Side-chain swaps in a minibinder against a bacterial SH3 domain-containing protein

The site on this target, an SH3 domain-containing protein from Alphaproteobacteria, posed a mixed chemical problem. Tryptophan and tyrosine rings lay among charged side chains, most of them acidic, so a binder had to cover aromatic surface without burying charges unpaired. All structures and binding effects described here were computed, and none was checked by experiment.

Target sequence: MQVIVIEGHSASYADPVSVNAGDPVILTEKADEWDGHTWLWAEGLDGKVGWVPDAIVENRGGRWHANRDYSAAELTCARNEILIVVEETHGWAWCRSAAGDEGWVPLRNLAPYNP

Starting minibinder, 91 residues: MSEREILEKAKEIIRANAEKLRKKYKDEEASEIIDEAESASSLEELREVFQKAAKTGKVKDLRFFIPPPGRTFMEVLEKRLKSGEFQKLLQ

Backbone model:
């Protein structure tokens, strides 16, 4: 699905948390609520930390694991740029630019593009 | 809240807890991070300090101010200031 950027977005964190399906994830008791969705503070295998959607982790045998690949990387994009939406979750779209860069962009910064 | 009001209130809270944080970590790099936070002159400078704290793990209290994807540092700070969570996270 194609979208057009109606308000630019700048990635604000240079070293975002990233996990692969099956990876153990260290969680704290800290949670944050945005737009009706729960984010959990997590540490991945490489020691990088950040907020992850609650939907991407599962408890198995008292230990938390990622149930899918997830990256907190954001896509810096400019107003009027055309992006391809790959996935939407928690009010965000994982987008791909014409240059091949990928990352999260808030849905509120995007509108449908039907050329 | 304006960007300036958010910055000033955040620094006030950091300053009020700075000695406690320095004693908690007892580390030169952690102390430098706290100093940088106290002296930040813009939200962008403060954001960079908090990002350093999260990346190095030296002042873990500051890590929870890193935004989730697509939220801004300003939004997170304002939310935590209004809710009282800013103070609680540094205690």
């Amino acid at each position: 699905m194609q979208v057009i950027v109606i308000e630019g977005h700048s990635a604000s964190y240079a070293d975002p948390v990233s996990v692969n399906a099956g990876d153990p994830v260290i969680l704290t008791e800290k949670a944050d609520e945005w737009d009706g969705h729960t984010w959990l503070w997590a540490e991945g295998l490489d020691g990088k930390v950040g907020w992850v959607p609650d939907a991407i982790v599962e408890n198995r045998g008292g230990r938390w694991h990622a149930n899918r690949d997830y990256s907190a990387a954001e896509l810096t994009c400019a107003r009027n740029e055309i992006l391809i939406v790959v996935e939407e979750t928690h009010g965000w779209a994982w987008c791909r630019s014409a240059a091949g860069d990928e990352g999260w962009v808030p849905l509120r910064n995007l509108a449908p593009y039907n050329p | 809240m304006s960007e300036r009001e958010i910055l000033e209130k955040a620094k006030e809270i950091i300053r009020a807890n700075a000695e406690k944080l320095r004693k908690k970590y007892k580390d030169e790099e952690a102390s430098e991070i706290i100093d940088e936070a106290e002296s930040a002159s813009s939200l962008e400078e403060l954001r960079e300090v908090f990002q350093k704290a999260a990346k190095t793990g030296k002042v873990k209290d500051l890590r929870f101010f890193i935004p989730p994807p697509g939220r801004t540092f300003m939004e997170v700070l304002e939310k935590r200031l209004k809710s009282g969570e800013f103070q609680k996270l540094l205690q």

Each variant was made from the parent, meaning the best design up to that point, and compared with it. All swaps were in the binder.

1. R63A removed a loop arginine that lay against target W41. The variant was expected to be a much weaker binder than the starting design. It could not be placed reliably on the target, so any role for the long side chain in covering W41 remained an inference.

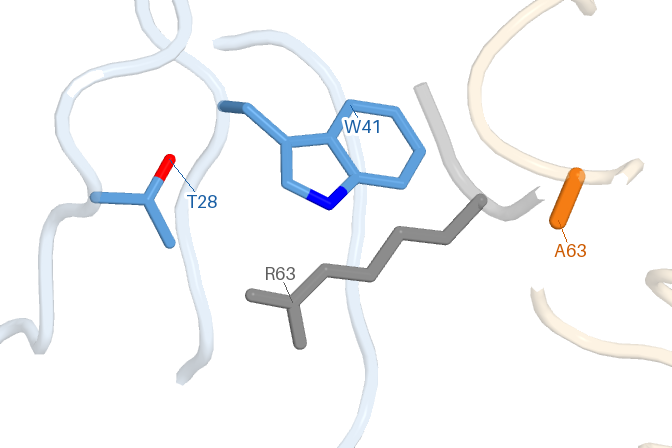
R63A near target T28 and W41, with the old side chain in gray, the new one in orange and target residues in blue. These views use one predicted model apiece and draw its polar contacts as dashes; only those that persist from model to model count as bonds in the text.

2. R63A was combined with I66F. In the same loop as R63, I66 touched target Y13 and W41 and made a backbone hydrogen bond to target W51. A much weaker binder was again expected, and no dependable complex emerged. Since R63A had done this alone, the effect of the phenylalanine could not be read.

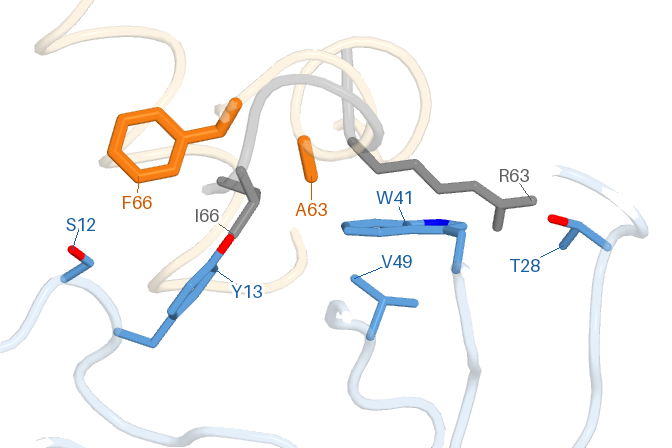
R63A and I66F, with target Y13, W41 and V49.

3. A54V and K55R changed neighbors in helix 3, where A54 grazed target Y13 and V49, and K55 grazed target Y13 and D15. This variant was expected to be a stronger binder and became the parent. V54 lightly touched target W41 and V49, while R55 had no steady partner. Target K30 gained a salt bridge to binder E85 and lost its contact with binder L89. The added nonpolar bulk or the new charge pair may have helped, but neither swap was isolated.

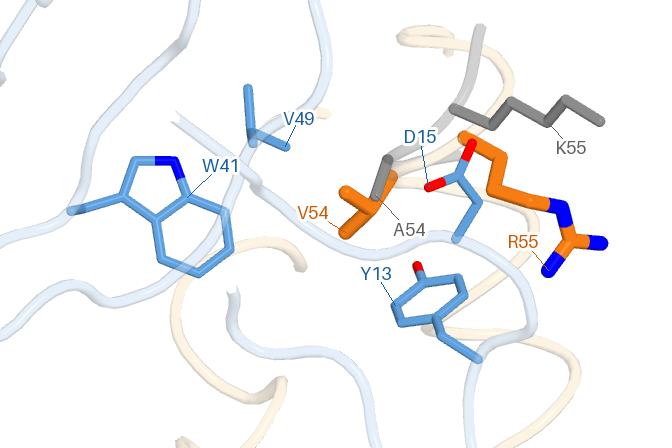
A54V and K55R beside target Y13, D15, W41 and V49.

4. P67V replaced a loop proline that brushed target W51, and R80H replaced a helix 4 arginine that formed a salt bridge with target D32, close to the like charge of target K30. The pair was expected to make a much weaker binder. The binding geometry was uncertain, and a looser loop or a lost positive charge could each have contributed.

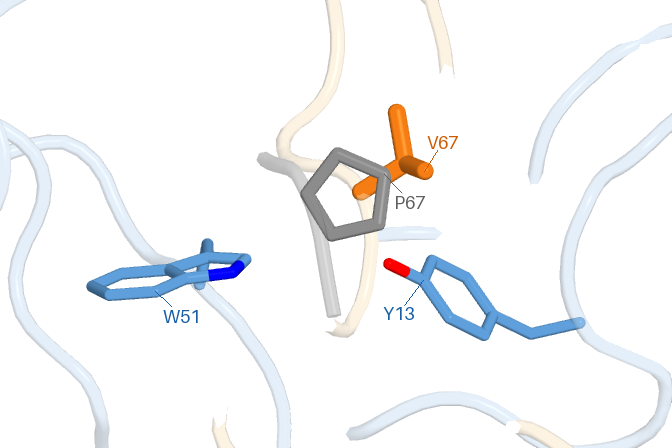
P67V next to target Y13 and W51.

5. R63A was tried in the parent carrying V54 and R55, where the arginine still rested on target W41. The result was expected to be a far weaker binder. A63 itself kept contact with W41, but binder I66 came off that ring and binder F64 came off target W51. Target K30 exchanged its salt bridge with binder E85 for contact with L89. The arginine may therefore have helped to seat the surrounding loop.

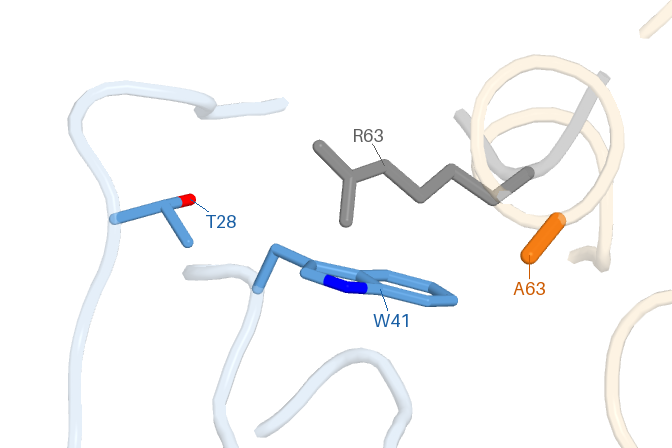
R63A shown with target T28 and W41.

6. I66W enlarged the loop residue lying on target Y13 and W41. K79H replaced a helix 4 lysine that paired with target D32, hydrogen-bonded to the backbone of target E33 and lay along target W34. A much weaker binder was expected. With no trustworthy model of the complex, crowding at 66 could not be distinguished from lost polar bonds at 79.

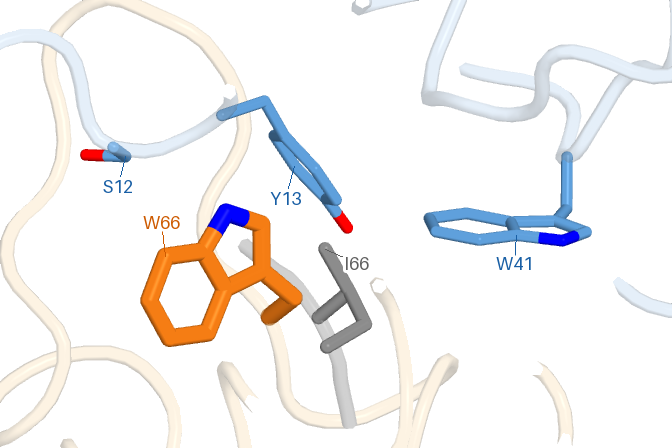
I66W among target S12, Y13 and W41.

7. R47E reversed a charge in helix 3 that only skimmed target S12, while F64K replaced a loop ring nestled against target K30, W41 and W51. The variant was expected to be a much weaker binder, and its placement was unresolved. Lysine would plausibly be unwelcome beside K30, as would another acid near this acidic site, but the effects were not separated.

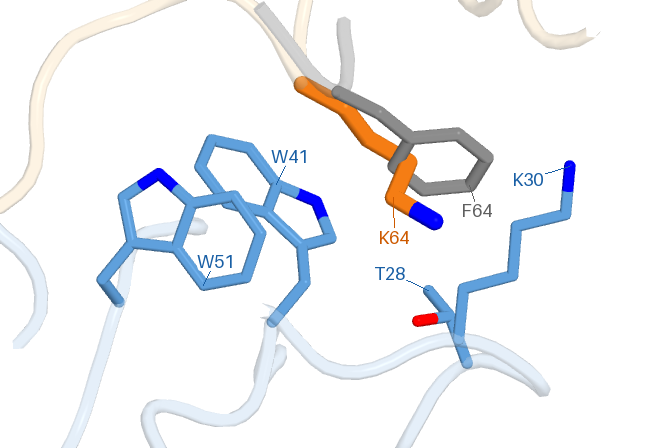
F64K with target T28, K30, W41 and W51.

8. K79H alone altered the lysine that engaged target D32, E33 and W34. It was expected to give a weaker binder. Histidine stayed against W34 but made neither the salt bridge nor the hydrogen bond, and binder E85 now sat near the like charge of D32. Shorter and mostly neutral, histidine probably could not serve this acidic patch. The larger drop in variant 6 suggested that I66W had added a cost there.

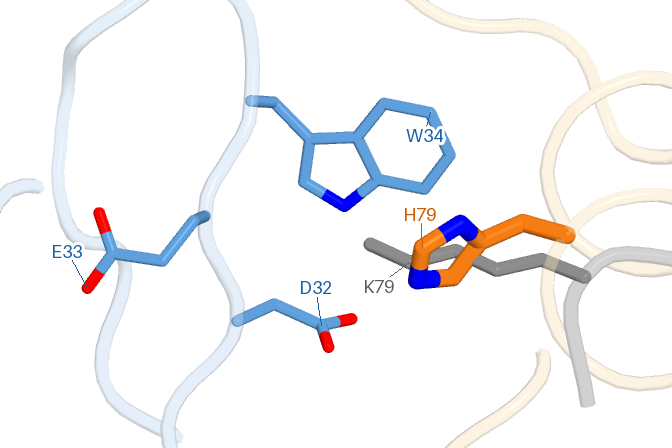
K79H facing target D32, E33 and W34.

9. V54A restored alanine where valine lightly touched target W41 and V49, and G70N added a side chain to a loop glycine at the edge of target W92. Together they were expected to yield a much weaker binder, and no reliable arrangement was found. The starting design had docked with A54, which cast suspicion on G70N without proving it responsible. Glycine allows tight turns and close approaches that other residues can hinder.

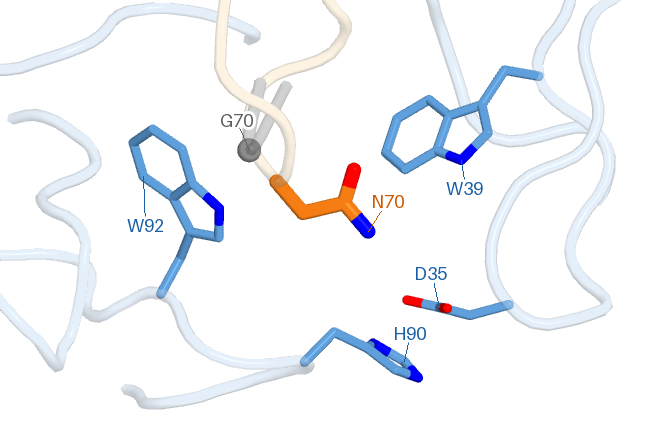
G70N near target D35, W39, H90 and W92.

10. F64L put an aliphatic side chain in place of the ring contacting target K30, W41 and W51. This single swap was expected to make a much weaker binder. Leucine retained only a glancing contact with W51. Hydrophobic character alone seemed insufficient, perhaps because spanning these residues took the reach and flat face of phenylalanine.

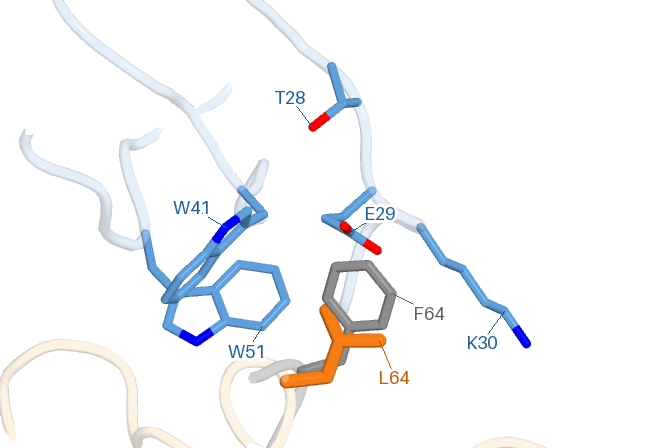
F64L alongside target K30, W41 and W51.

11. V54W placed a large ring in helix 3, where valine just reached target W41 and V49. The variant was expected to be a weaker binder. Tryptophan lay against target P16, W41 and V49 and hydrogen-bonded to the backbone of target A14. However, binder F64 lost target W51, and binder E85 lost its salt bridge to target K30. The bulk may have won local contacts by disturbing the fit elsewhere.

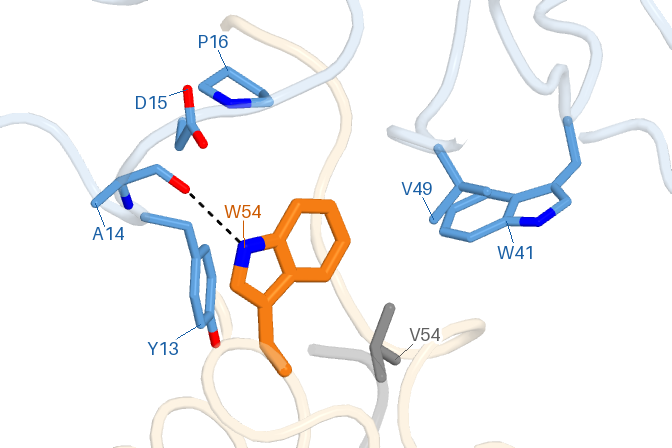
V54W with target A14, P16, W41 and V49.

12. P69I replaced a loop proline that sat on target W39, A72 and W104. A stronger binder was expected, and the swap was carried forward into the new parent. Isoleucine kept A72 and W104 and traded W39 for target W92, while binder E75 settled against target W34. The branched nonpolar side chain probably fitted this tryptophan-lined patch better than the compact proline ring.

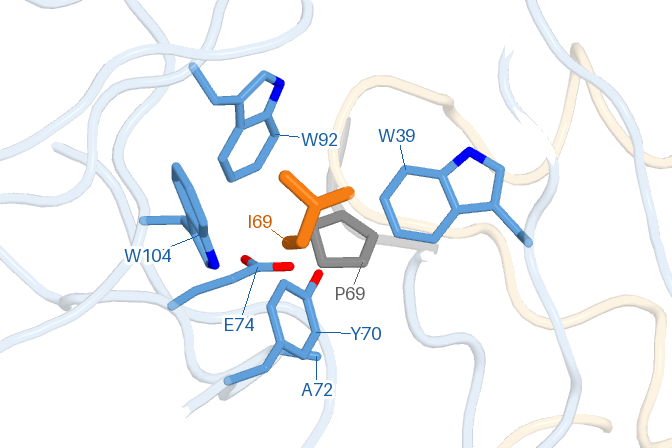
P69I among target W39, A72, W92 and W104.

13. F64W enlarged the ring that met target K30, W41 and W51. Compared with the I69 parent, it was expected to be a much weaker binder. Tryptophan kept K30 and W51 but touched target A31 instead of W41. Binder E75 left target W34, and the salt bridge from binder E85 to K30 disappeared, although binder R80 also moved away from the like charge of K30. As leucine had also lost W41, the position appeared to depend on the particular size and shape of phenylalanine.

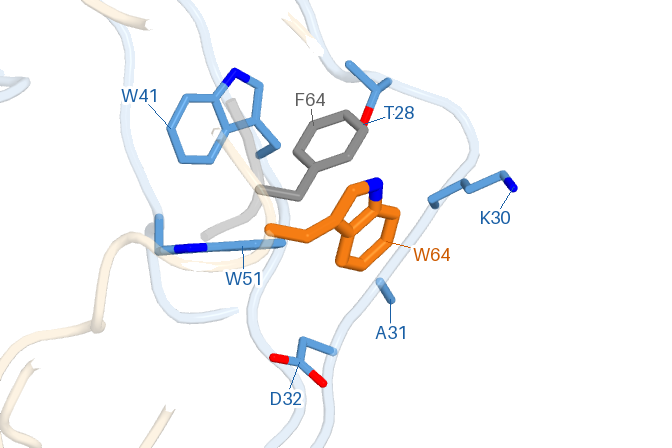
F64W beside target K30, A31, W41 and W51.

14. E75Y and R80K both altered helix 4, where E75 leaned on target W34 and R80 paired with target D32 near target K30. The variant was expected to be a far weaker binder, even though position 80 stayed positive. The modeled complex was too uncertain to explain the result or assign it to either swap.

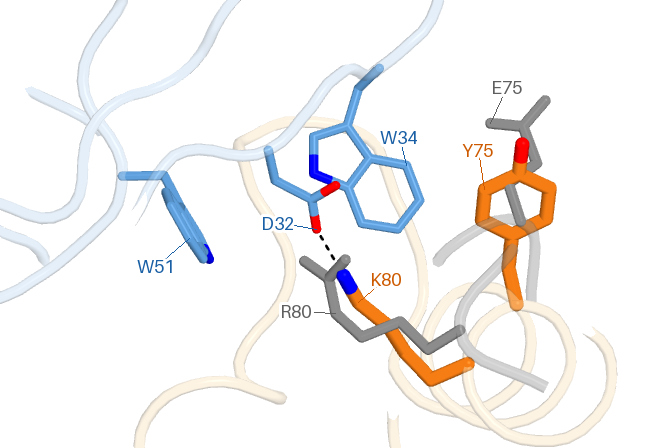
E75Y and R80K with target D32, W34 and W51.

15. I66V trimmed one carbon from the side chain bridging target Y13 and W41. A weaker binder was expected. Valine preserved the W41 contact and the backbone hydrogen bond to target W51 but no longer rested on Y13, suggesting that the extra length of isoleucine let it cover both rings.

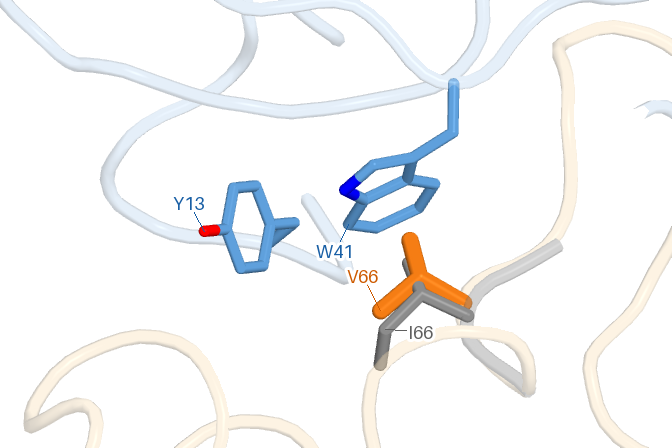
I66V next to target Y13 and W41.

16. I66L shifted the branch point of the residue on target Y13 and W41, and R71Y replaced a loop arginine that lay on target W34 and formed a salt bridge with target D35. The combination was expected to be a much weaker binder. L66 kept Y13 and added a backbone hydrogen bond to it, but lost W41. Y71 touched W34 and D35, with a hydrogen bond replacing the salt bridge. Helix 3 contacts also rearranged, with binder R47 moving from target S12 and Y13 to the backbone of target A11. Poorer ring coverage or the missing charge could each have been responsible.

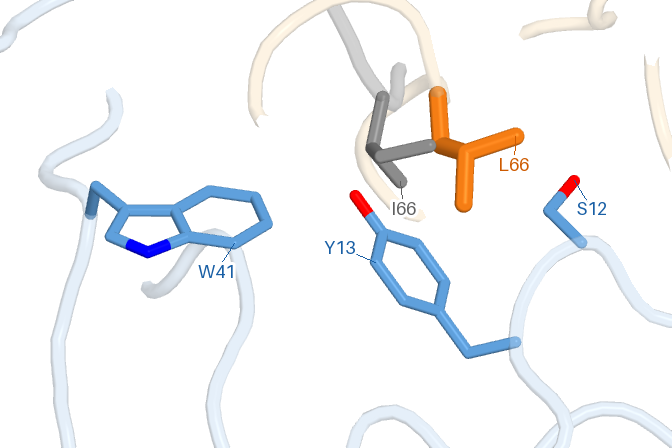
I66L near target S12, Y13 and W41.

The best design overall was variant 12, which carried A54V, K55R and P69I. It was expected to be a much stronger binder than the starting design, and its interface was modeled with confidence. In that model, binder V54 rested on target W41 and binder R55 on target D15.

Final sequence: MSEREILEKAKEIIRANAEKLRKKYKDEEASEIIDEAESASSLEELREVFQKAVRTGKVKDLRFFIPPIGRTFMEVLEKRLKSGEFQKLLQ

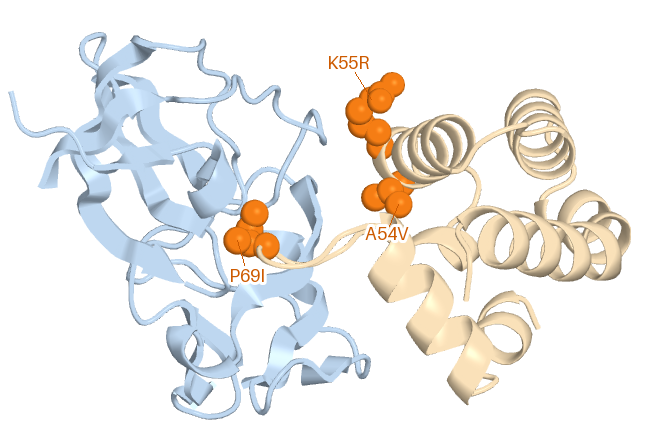
The final complex, with the target in pale blue, the binder in pale orange and the side chains changed by A54V, K55R and P69I as orange spheres.

The predictions favored a binder loop shaped closely to the target's aromatic rings. That meant arginine at 63 on target W41, phenylalanine at 64 across target K30, W41 and W51, and isoleucine at 66 spanning target Y13 and W41. Binder P67 and P68 continued along the rings, leading to isoleucine at 69 against target A72, W92 and W104. For the acidic patch, the favored design offered long, positive side chains: K79 and R80 for target D32, and R71 for target D35. Of these, only K79 was tested alone. In helix 3, valine at 54 was favored in company with R55.

The predictions argued against shortening 63 or 66, making 64 smaller or larger, putting tryptophan at 54, or giving up the charge and reach of K79. Replacing P67 or G70 also looked risky, although that evidence came only from paired swaps.